# Reading a minibinder's interface with a DNA repair methyltransferase

The surface this binder covers takes in a strand and loop near the target's N-terminus, an arginine-bearing loop, and parts of two helices. The target is methylated-DNA--protein-cysteine methyltransferase from a Bacillota bacterium, and the binder is a helical protein of 89 residues.

Target sequence: MRVYKHYTPLGLILLAEEEQRFVKIWLADSDEEQAHRRSPLLPQPYASDLDLYFRGETVEFNWPLKLVGTPFQKRVWQELLQIPYGKTTTYKQLGEKIGTKGYRAVGQAVGANPLIIVVPCHRVLAARGLGGYSCGLEMKQSLLRLEKILREERAR

Starting binder: SVDEGYKELEKALLEVMKKFPDDKEGRRDLRDLFKFARQFFKSKEFIKKAIEILEEGLKNGESIEKILDNLEKLILEEMRKQFEEVLSQ

Modelled complex:
């Protein structure tokens, strides 16, 4: 397993690769920033994809992924990968698409997403409001604003 | 100009690198941060702050790890600042 780092507006993102496939993408905490100072920078073309995404460009992340989880989690995450840039779904619609009425379990699987941004769990909303997000609602709001799903209402 | 600022930054970077001749990985990391910054940041204020970090590191005899940590924090701060501009569009 190799871990890369990438600087983003959200902070330092760490990316774990195994057998030429990404297995985990997460936001570093303070201790991890220190521990990973010497980790290699994310190589191309992946670095460019993230850089363009954070500049507000439409990017479809066609990265080699290895989804590690329960069969139910993998079904949820595979369905997340089908949500296009700038589009959303709800926990209910997601559950219906995978054939379950266990919407709480769907929400838990969405929150357990091991590959932030690339597996777009931020694009899953509650029926009324944003719902949850593993990295906090402020980050979810920033990603949704970046993708033009949420509009800046008080910009003057 | 911003290009002239980055030439000054590179000169300061090279002076720091001369203090760590046996730390090949640390010098590579400094170079990688410089290349990333030059590609993404066109702010004279950022460049001035980056030069200050390098010059203070030399003056105070700081380790390459501390200099890299300070530069990394500056980079992340600048990225957050520019992202807020993107989100306001």

Each change in binding reflects how a computer model judges that mutant's interface, so structures and outcomes alike are predicted rather than measured. Every mutant is compared with the parent, the best design up to that point, and all edits are to the binder.

## The binder's C-terminal end

Q: What does R80K, which swaps one positive side chain for another in helix 4, do to binding?

A: It is predicted to be harmless, and the parent stays. The binder's Arg80 only grazes the target's Pro9, and lysine does the same, so little seems to depend on arginine's guanidinium group.

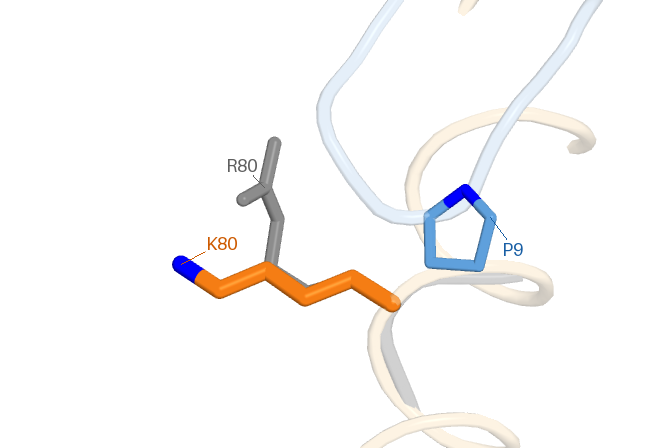
R80K beside the target's Pro9, with the old side chain in gray, the new one in orange and target residues in blue. Dashes in these pictures mark polar contacts in a single prediction; the discussion ignores those that don't recur across predictions.

Q: How does L87F fare, placing an aromatic ring near the end of helix 4?

A: The mutant is predicted to bind more weakly and is set aside. The binder's Leu87 rests against Ser142, Arg145 and Leu146 on a target helix, while phenylalanine reaches only the last two. A broad, rigid ring may fit this spot less well than an aliphatic side chain.

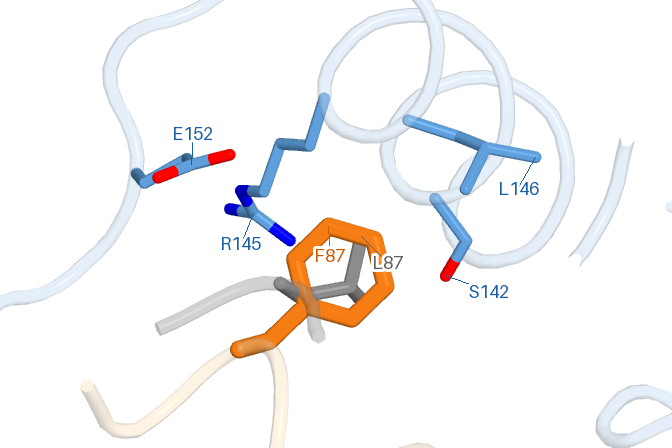
L87F with the target's Ser142, Arg145, Leu146 and Glu152.

Q: What happens with L87I, which moves the branch in the same side chain?

A: Predicted binding is about the same, so leucine stays. Isoleucine keeps only the contact with the target's Leu146. Since it gives up Ser142 at no apparent cost, losing that contact is unlikely to explain the phenylalanine result. Size and shape probably matter more.

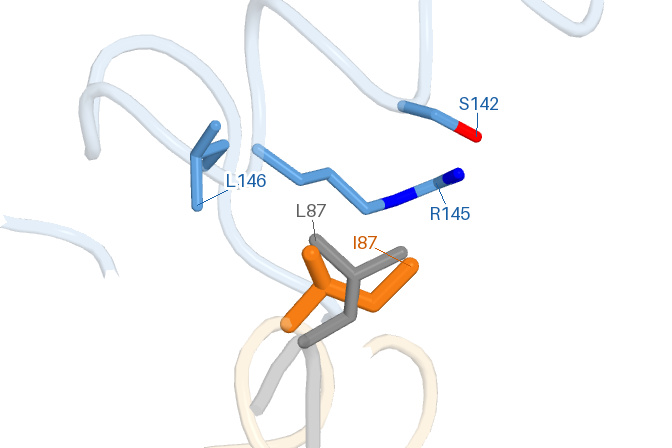
L87I with the target's Ser142, Arg145 and Leu146.

Q: Two turns back along helix 4, what is the effect of M79L?

A: This mutant is predicted to bind more tightly and becomes the parent. Like methionine, leucine lies against the target's Tyr7, Thr8 and Pro9, while the binder's Phe36 loses its contact with Tyr7. The contacts show no obvious gain, but a less flexible hydrophobic side chain may settle more readily against these rings.

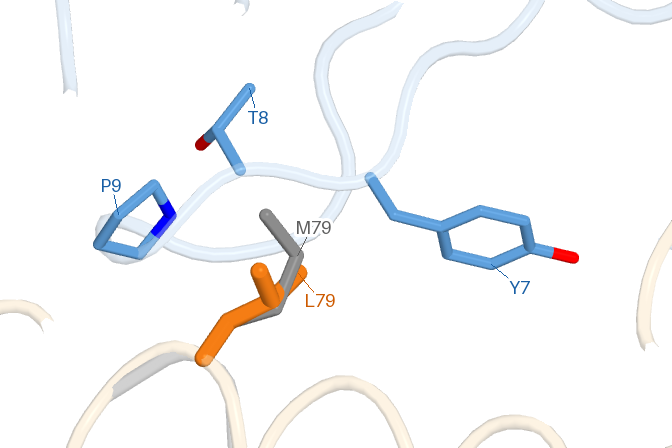
M79L with the target's Tyr7, Thr8 and Pro9.

## Helices 3 and 4 of the binder

Q: How does L68I, earlier in helix 4, compare with the new parent?

A: The edit is predicted to be harmless, but it is not kept. In this parent, the binder's Leu68 just brushes the target's Arg37, as does isoleucine. Such a glancing contact probably cannot distinguish between the two isomers.

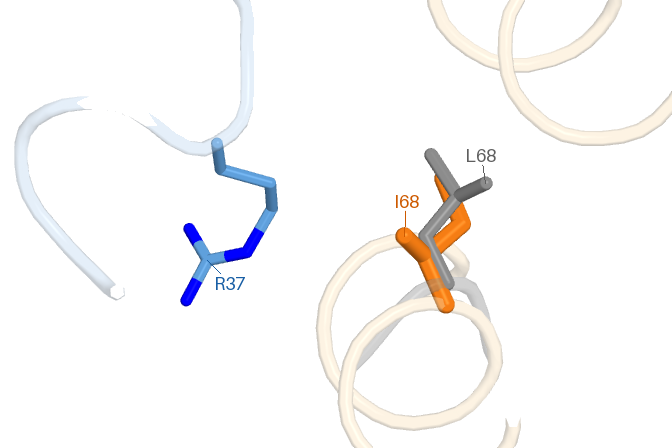
L68I beside the target's Arg37.

Q: What follows from E45D, which shortens an acidic side chain in helix 3?

A: No real change in binding is predicted, and the parent stands. Neither glutamate nor aspartate makes a lasting contact with the target, and the binder's charge is unaltered.

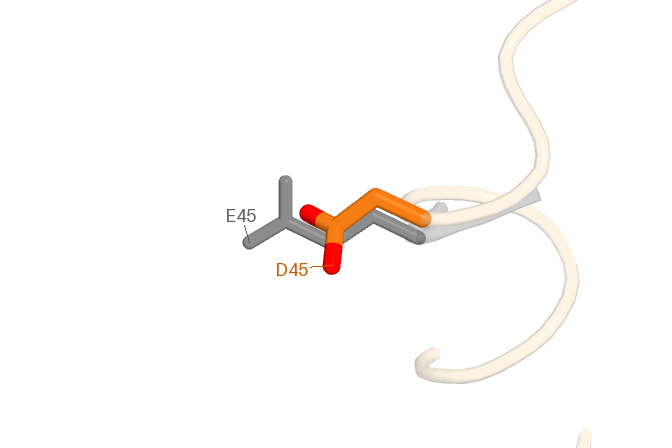
E45D, with no target residue near enough to be drawn.

Q: Back at the end of helix 4, what does L87A do?

A: The mutant is predicted to bind much more weakly and is dropped. The parent's Leu87 leans on the target's Arg145 and Leu146, but with alanine the binder cannot be placed reliably, so there are no new contacts to read. A methyl group is probably too small to secure this end of the helix.

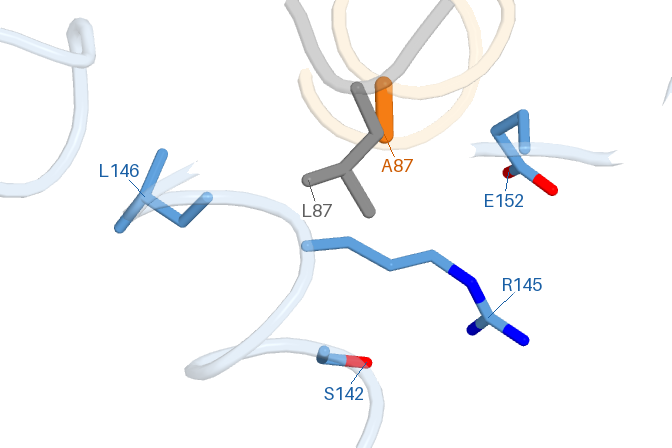
L87A with the target's Ser142, Arg145, Leu146 and Glu152.

## Around the target's Arg37, Arg38 and Tyr7

Q: What is the result of E65Q, which removes a negative charge from helix 4?

A: The edit is predicted to be helpful, and the parent now carries M79L + E65Q. The binder's Glu65 forms a salt bridge with the target's Arg38, whereas glutamine hydrogen bonds to the target's Arg37.

Other contacts shift too. The binder's Glu25 now lies against Arg38, its Arg28 hydrogen bonds to the Arg38 backbone, and its Phe36 meets the target's His6. The binder's Asp23 and Glu72 lose their salt bridges to Arg38 and Lys5, and its Phe40 leaves the target's Arg55. The benefit may come from this rearrangement as a whole.

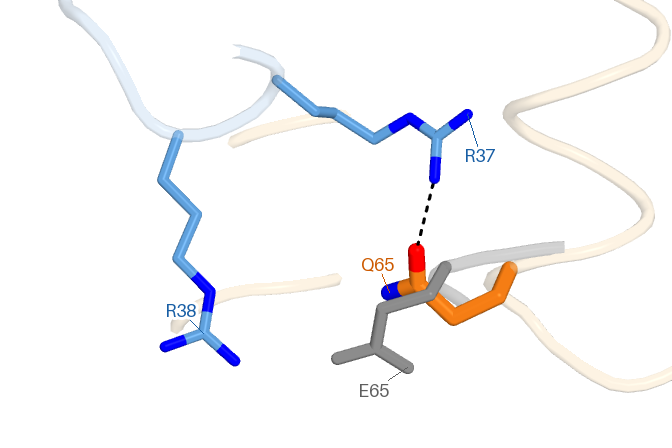
E65Q with the target's Arg37 and Arg38.

Q: In helix 2, how does F36M turn out, trading a ring for a flexible chain?

A: Weaker binding is predicted, so phenylalanine stays. The binder's Phe36 spans the target's His6, Tyr7 and Leu41, while methionine scarcely reaches Tyr7. Salt bridges to the target's Arg38 and Lys5 appear, but contacts with its Arg37 and Ala47 are lost. The ring's broad face probably fills a space that methionine cannot.

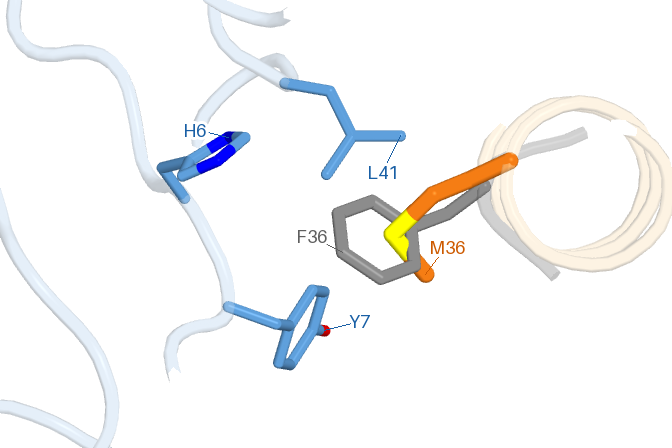
F36M with the target's His6, Tyr7 and Leu41.

Q: What does D69N, another change from acid to amide in helix 4, bring?

A: It is predicted to be harmful and is not kept. The salt bridge from the binder's Asp69 to the target's Arg37 becomes a hydrogen bond from a neutral amide, which is likely a weaker link. The binder's Phe36 also loses touch with the target's His6 and Leu41.

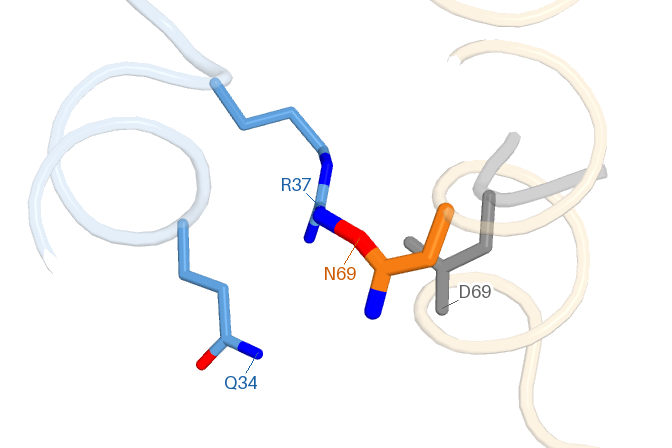
D69N with the target's Gln34 and Arg37.

Q: How does L76H fare, putting a polar ring in the middle of helix 4?

A: This mutant is predicted to bind more weakly, and leucine stays. Histidine keeps leucine's contacts with the target's Tyr7 and Gly11 and adds a hydrogen bond to the target's Glu33. However, that acid now sits close to the binder's like-charged Glu72, and the binder's Phe36 and Phe40 both lose contacts. Repulsion and poorer packing may outweigh the new bond.

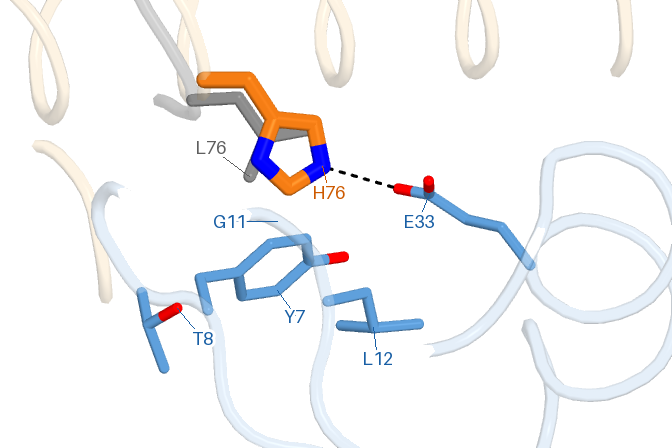
L76H with the target's Tyr7, Thr8, Gly11, Leu12 and Glu33.

Q: Returning to position 69, what does the aromatic edit D69Y do?

A: It is predicted to be harmful, leaving the parent in place. Tyrosine lies against the target's Arg37 but cannot form aspartate's salt bridge. Several neighbouring contacts also revert to their pattern before E65Q. Aromatic rings often pair well with arginine, yet here that seems a poor substitute.

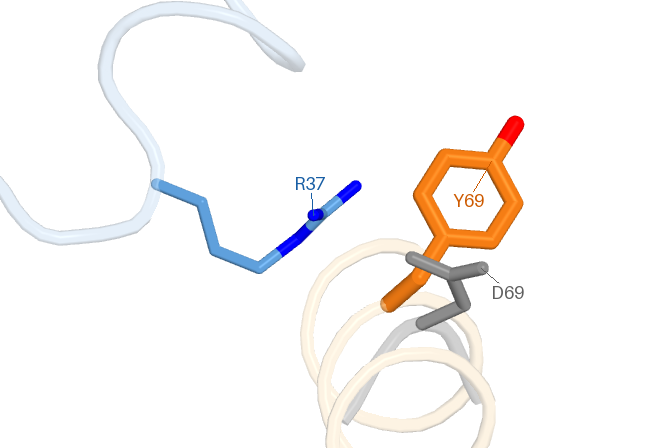
D69Y beside the target's Arg37.

Q: And D69E, which keeps the charge and adds a methylene group?

A: The mutant is predicted to bind more weakly, so aspartate stays. Glutamate touches the target's Arg37 without making the salt bridge, and the neighbouring contacts revert as they do with tyrosine. Taken together, the asparagine, tyrosine and glutamate mutants suggest that this position needs both a negative charge and aspartate's short reach.

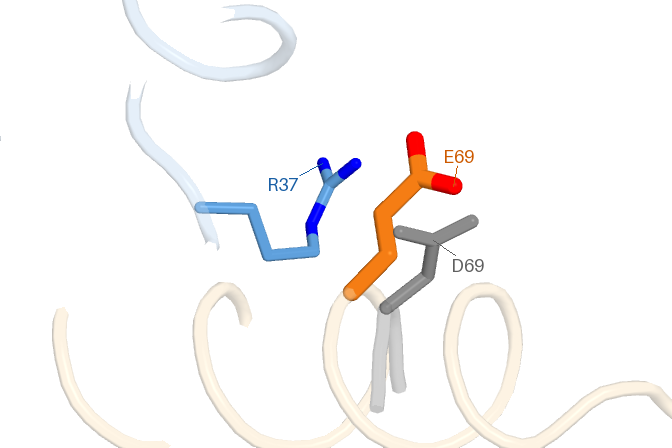
D69E beside the target's Arg37.

Q: What comes of I75V, which trims a methyl group from a side chain in helix 4?

A: The edit is predicted to be harmless, and the parent is unchanged. Valine sits against the target's Tyr7 just as isoleucine does, and the binder's Asp29 picks up a contact with the target's Arg37. Either branched side chain appears large enough to reach the ring.

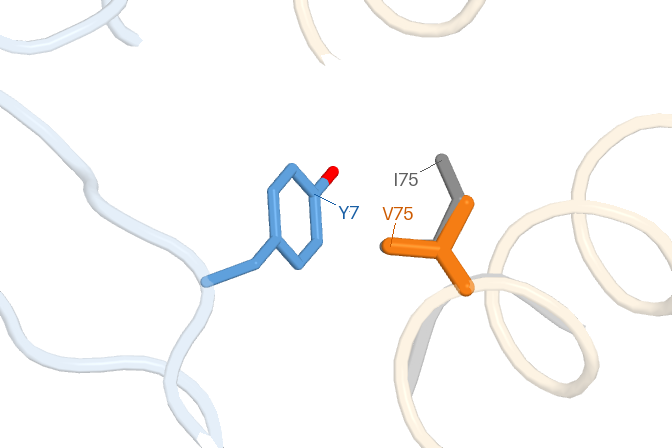
I75V beside the target's Tyr7.

## Helices 2 and 4 of the binder

Q: How does Q39N, which shortens an amide side chain in helix 2, affect binding?

A: Much weaker binding is predicted, and the mutant is set aside. The binder's Gln39 only skims the target's Gln44 and Ser48, and asparagine skims the target's Arg55 instead. These faint contacts do not explain so large a loss. The binder's Phe36 does come away from the target's Tyr7 and Leu41, so the effect may be indirect.

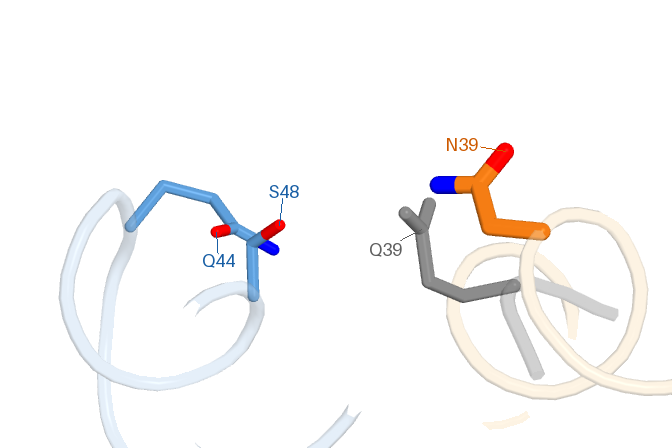
Q39N with the target's Gln44 and Ser48.

Q: What happens when L87Y puts a hydroxyl-bearing ring at the end of helix 4?

A: The edit is predicted to be very harmful and is dropped. Leucine's contacts with the target's Arg145 and Leu146 give way to tyrosine lying against the target's Glu138 and hydrogen bonding to its Ser142. The whole binder shifts, and its Glu25 and Arg28 lose their links to the target's Arg38. As with phenylalanine, the ring probably fits poorly, and the hydroxyl may draw it toward polar partners.

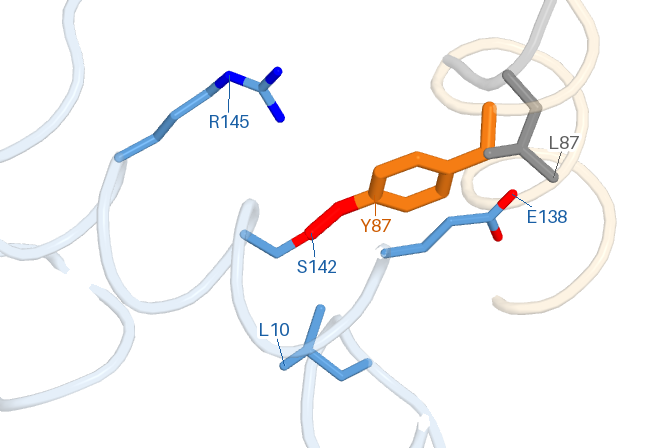
L87Y with the target's Leu10, Glu138, Ser142 and Arg145, the old binder laid onto the new pose.

Q: What is the effect of L74A, which cuts a helix 4 leucine down to a methyl group?

A: This mutant is predicted to bind more tightly and becomes the parent. Neither side chain makes a sustained contact with the target, and the hydrogen bond from the binder's Arg28 to the target's Arg38 backbone disappears. The contacts do not explain the gain, though alanine might subtly change how the binder's own helices fit together.

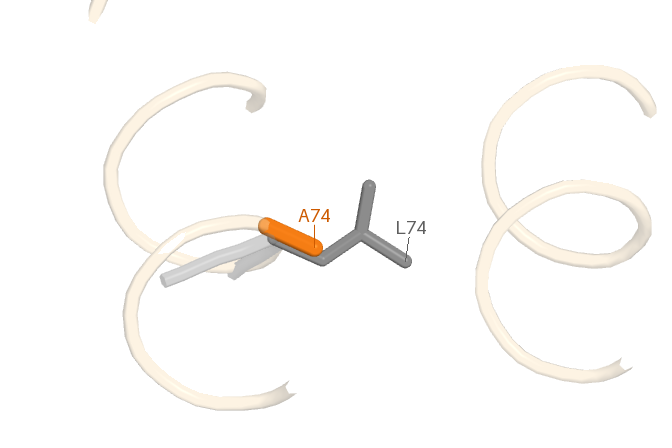
L74A, with no target residue within drawing range.

Q: In helix 2, what does the arginine-to-lysine edit R28K do?

A: Predicted binding hardly changes, and the edit is not kept. In this parent, the binder's Arg28 makes only slight contact with the target's Arg38, and lysine makes no steady contact at all. There seems to be little here to lose.

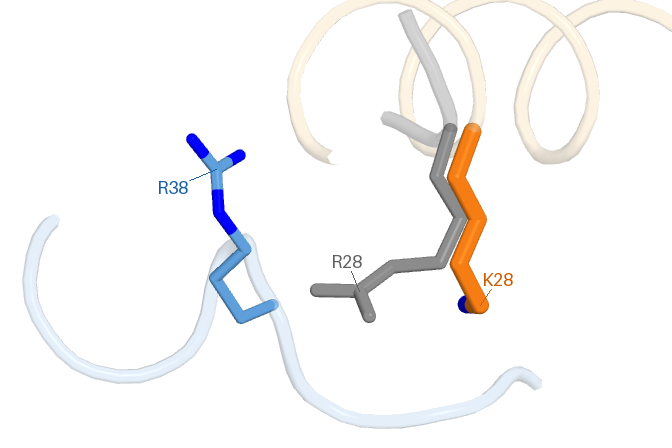
R28K beside the target's Arg38.

## What the target wants from a binder

The best design overall carries M79L + E65Q + L74A. It is predicted to bind far more tightly than the starting binder, and its interface is modelled with confidence.

Final binder: SVDEGYKELEKALLEVMKKFPDDKEGRRDLRDLFKFARQFFKSKEFIKKAIEILEEGLKNGESIQKILDNLEKAILEELRKQFEEVLSQ

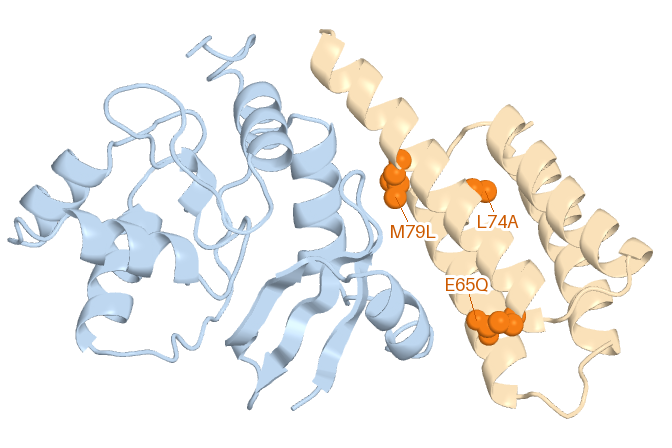
The whole final complex, with the target in pale blue, the binder in pale orange and the side chains that differ from the start as orange spheres.

The predictions favor a hydrophobic cover for the target's Tyr7 and its neighbours, supplied by the binder's Leu33, Phe36, Ile75, Leu76 and Leu79. They prefer phenylalanine to methionine at 36, leucine to histidine at 76 and leucine to methionine at 79, while valine also serves at 75. The binder's Phe40 and Phe83, neither of them varied, extend this cover to the target's helices. Position 87 needs a medium-sized aliphatic side chain, leucine or isoleucine, against the target's Leu146.

At the arginine loop, the predictions favor well-placed polar groups over negative charge alone. The target's Arg37 takes salt bridges from the binder's Asp69 and Glu72 and a hydrogen bond from its Gln65, while the target's Arg38 pairs with the binder's Glu25. Glutamine at 39 and alanine at 74 are also favored, for reasons the contacts leave unclear, and binder positions 28, 45, 68 and 80 tolerate conservative swaps.

The edits predicted to be worth avoiding are those that put alanine or an aromatic ring at 87, remove the ring at 36, add a polar ring at 76, shorten Gln39, or replace Asp69, even with another acid.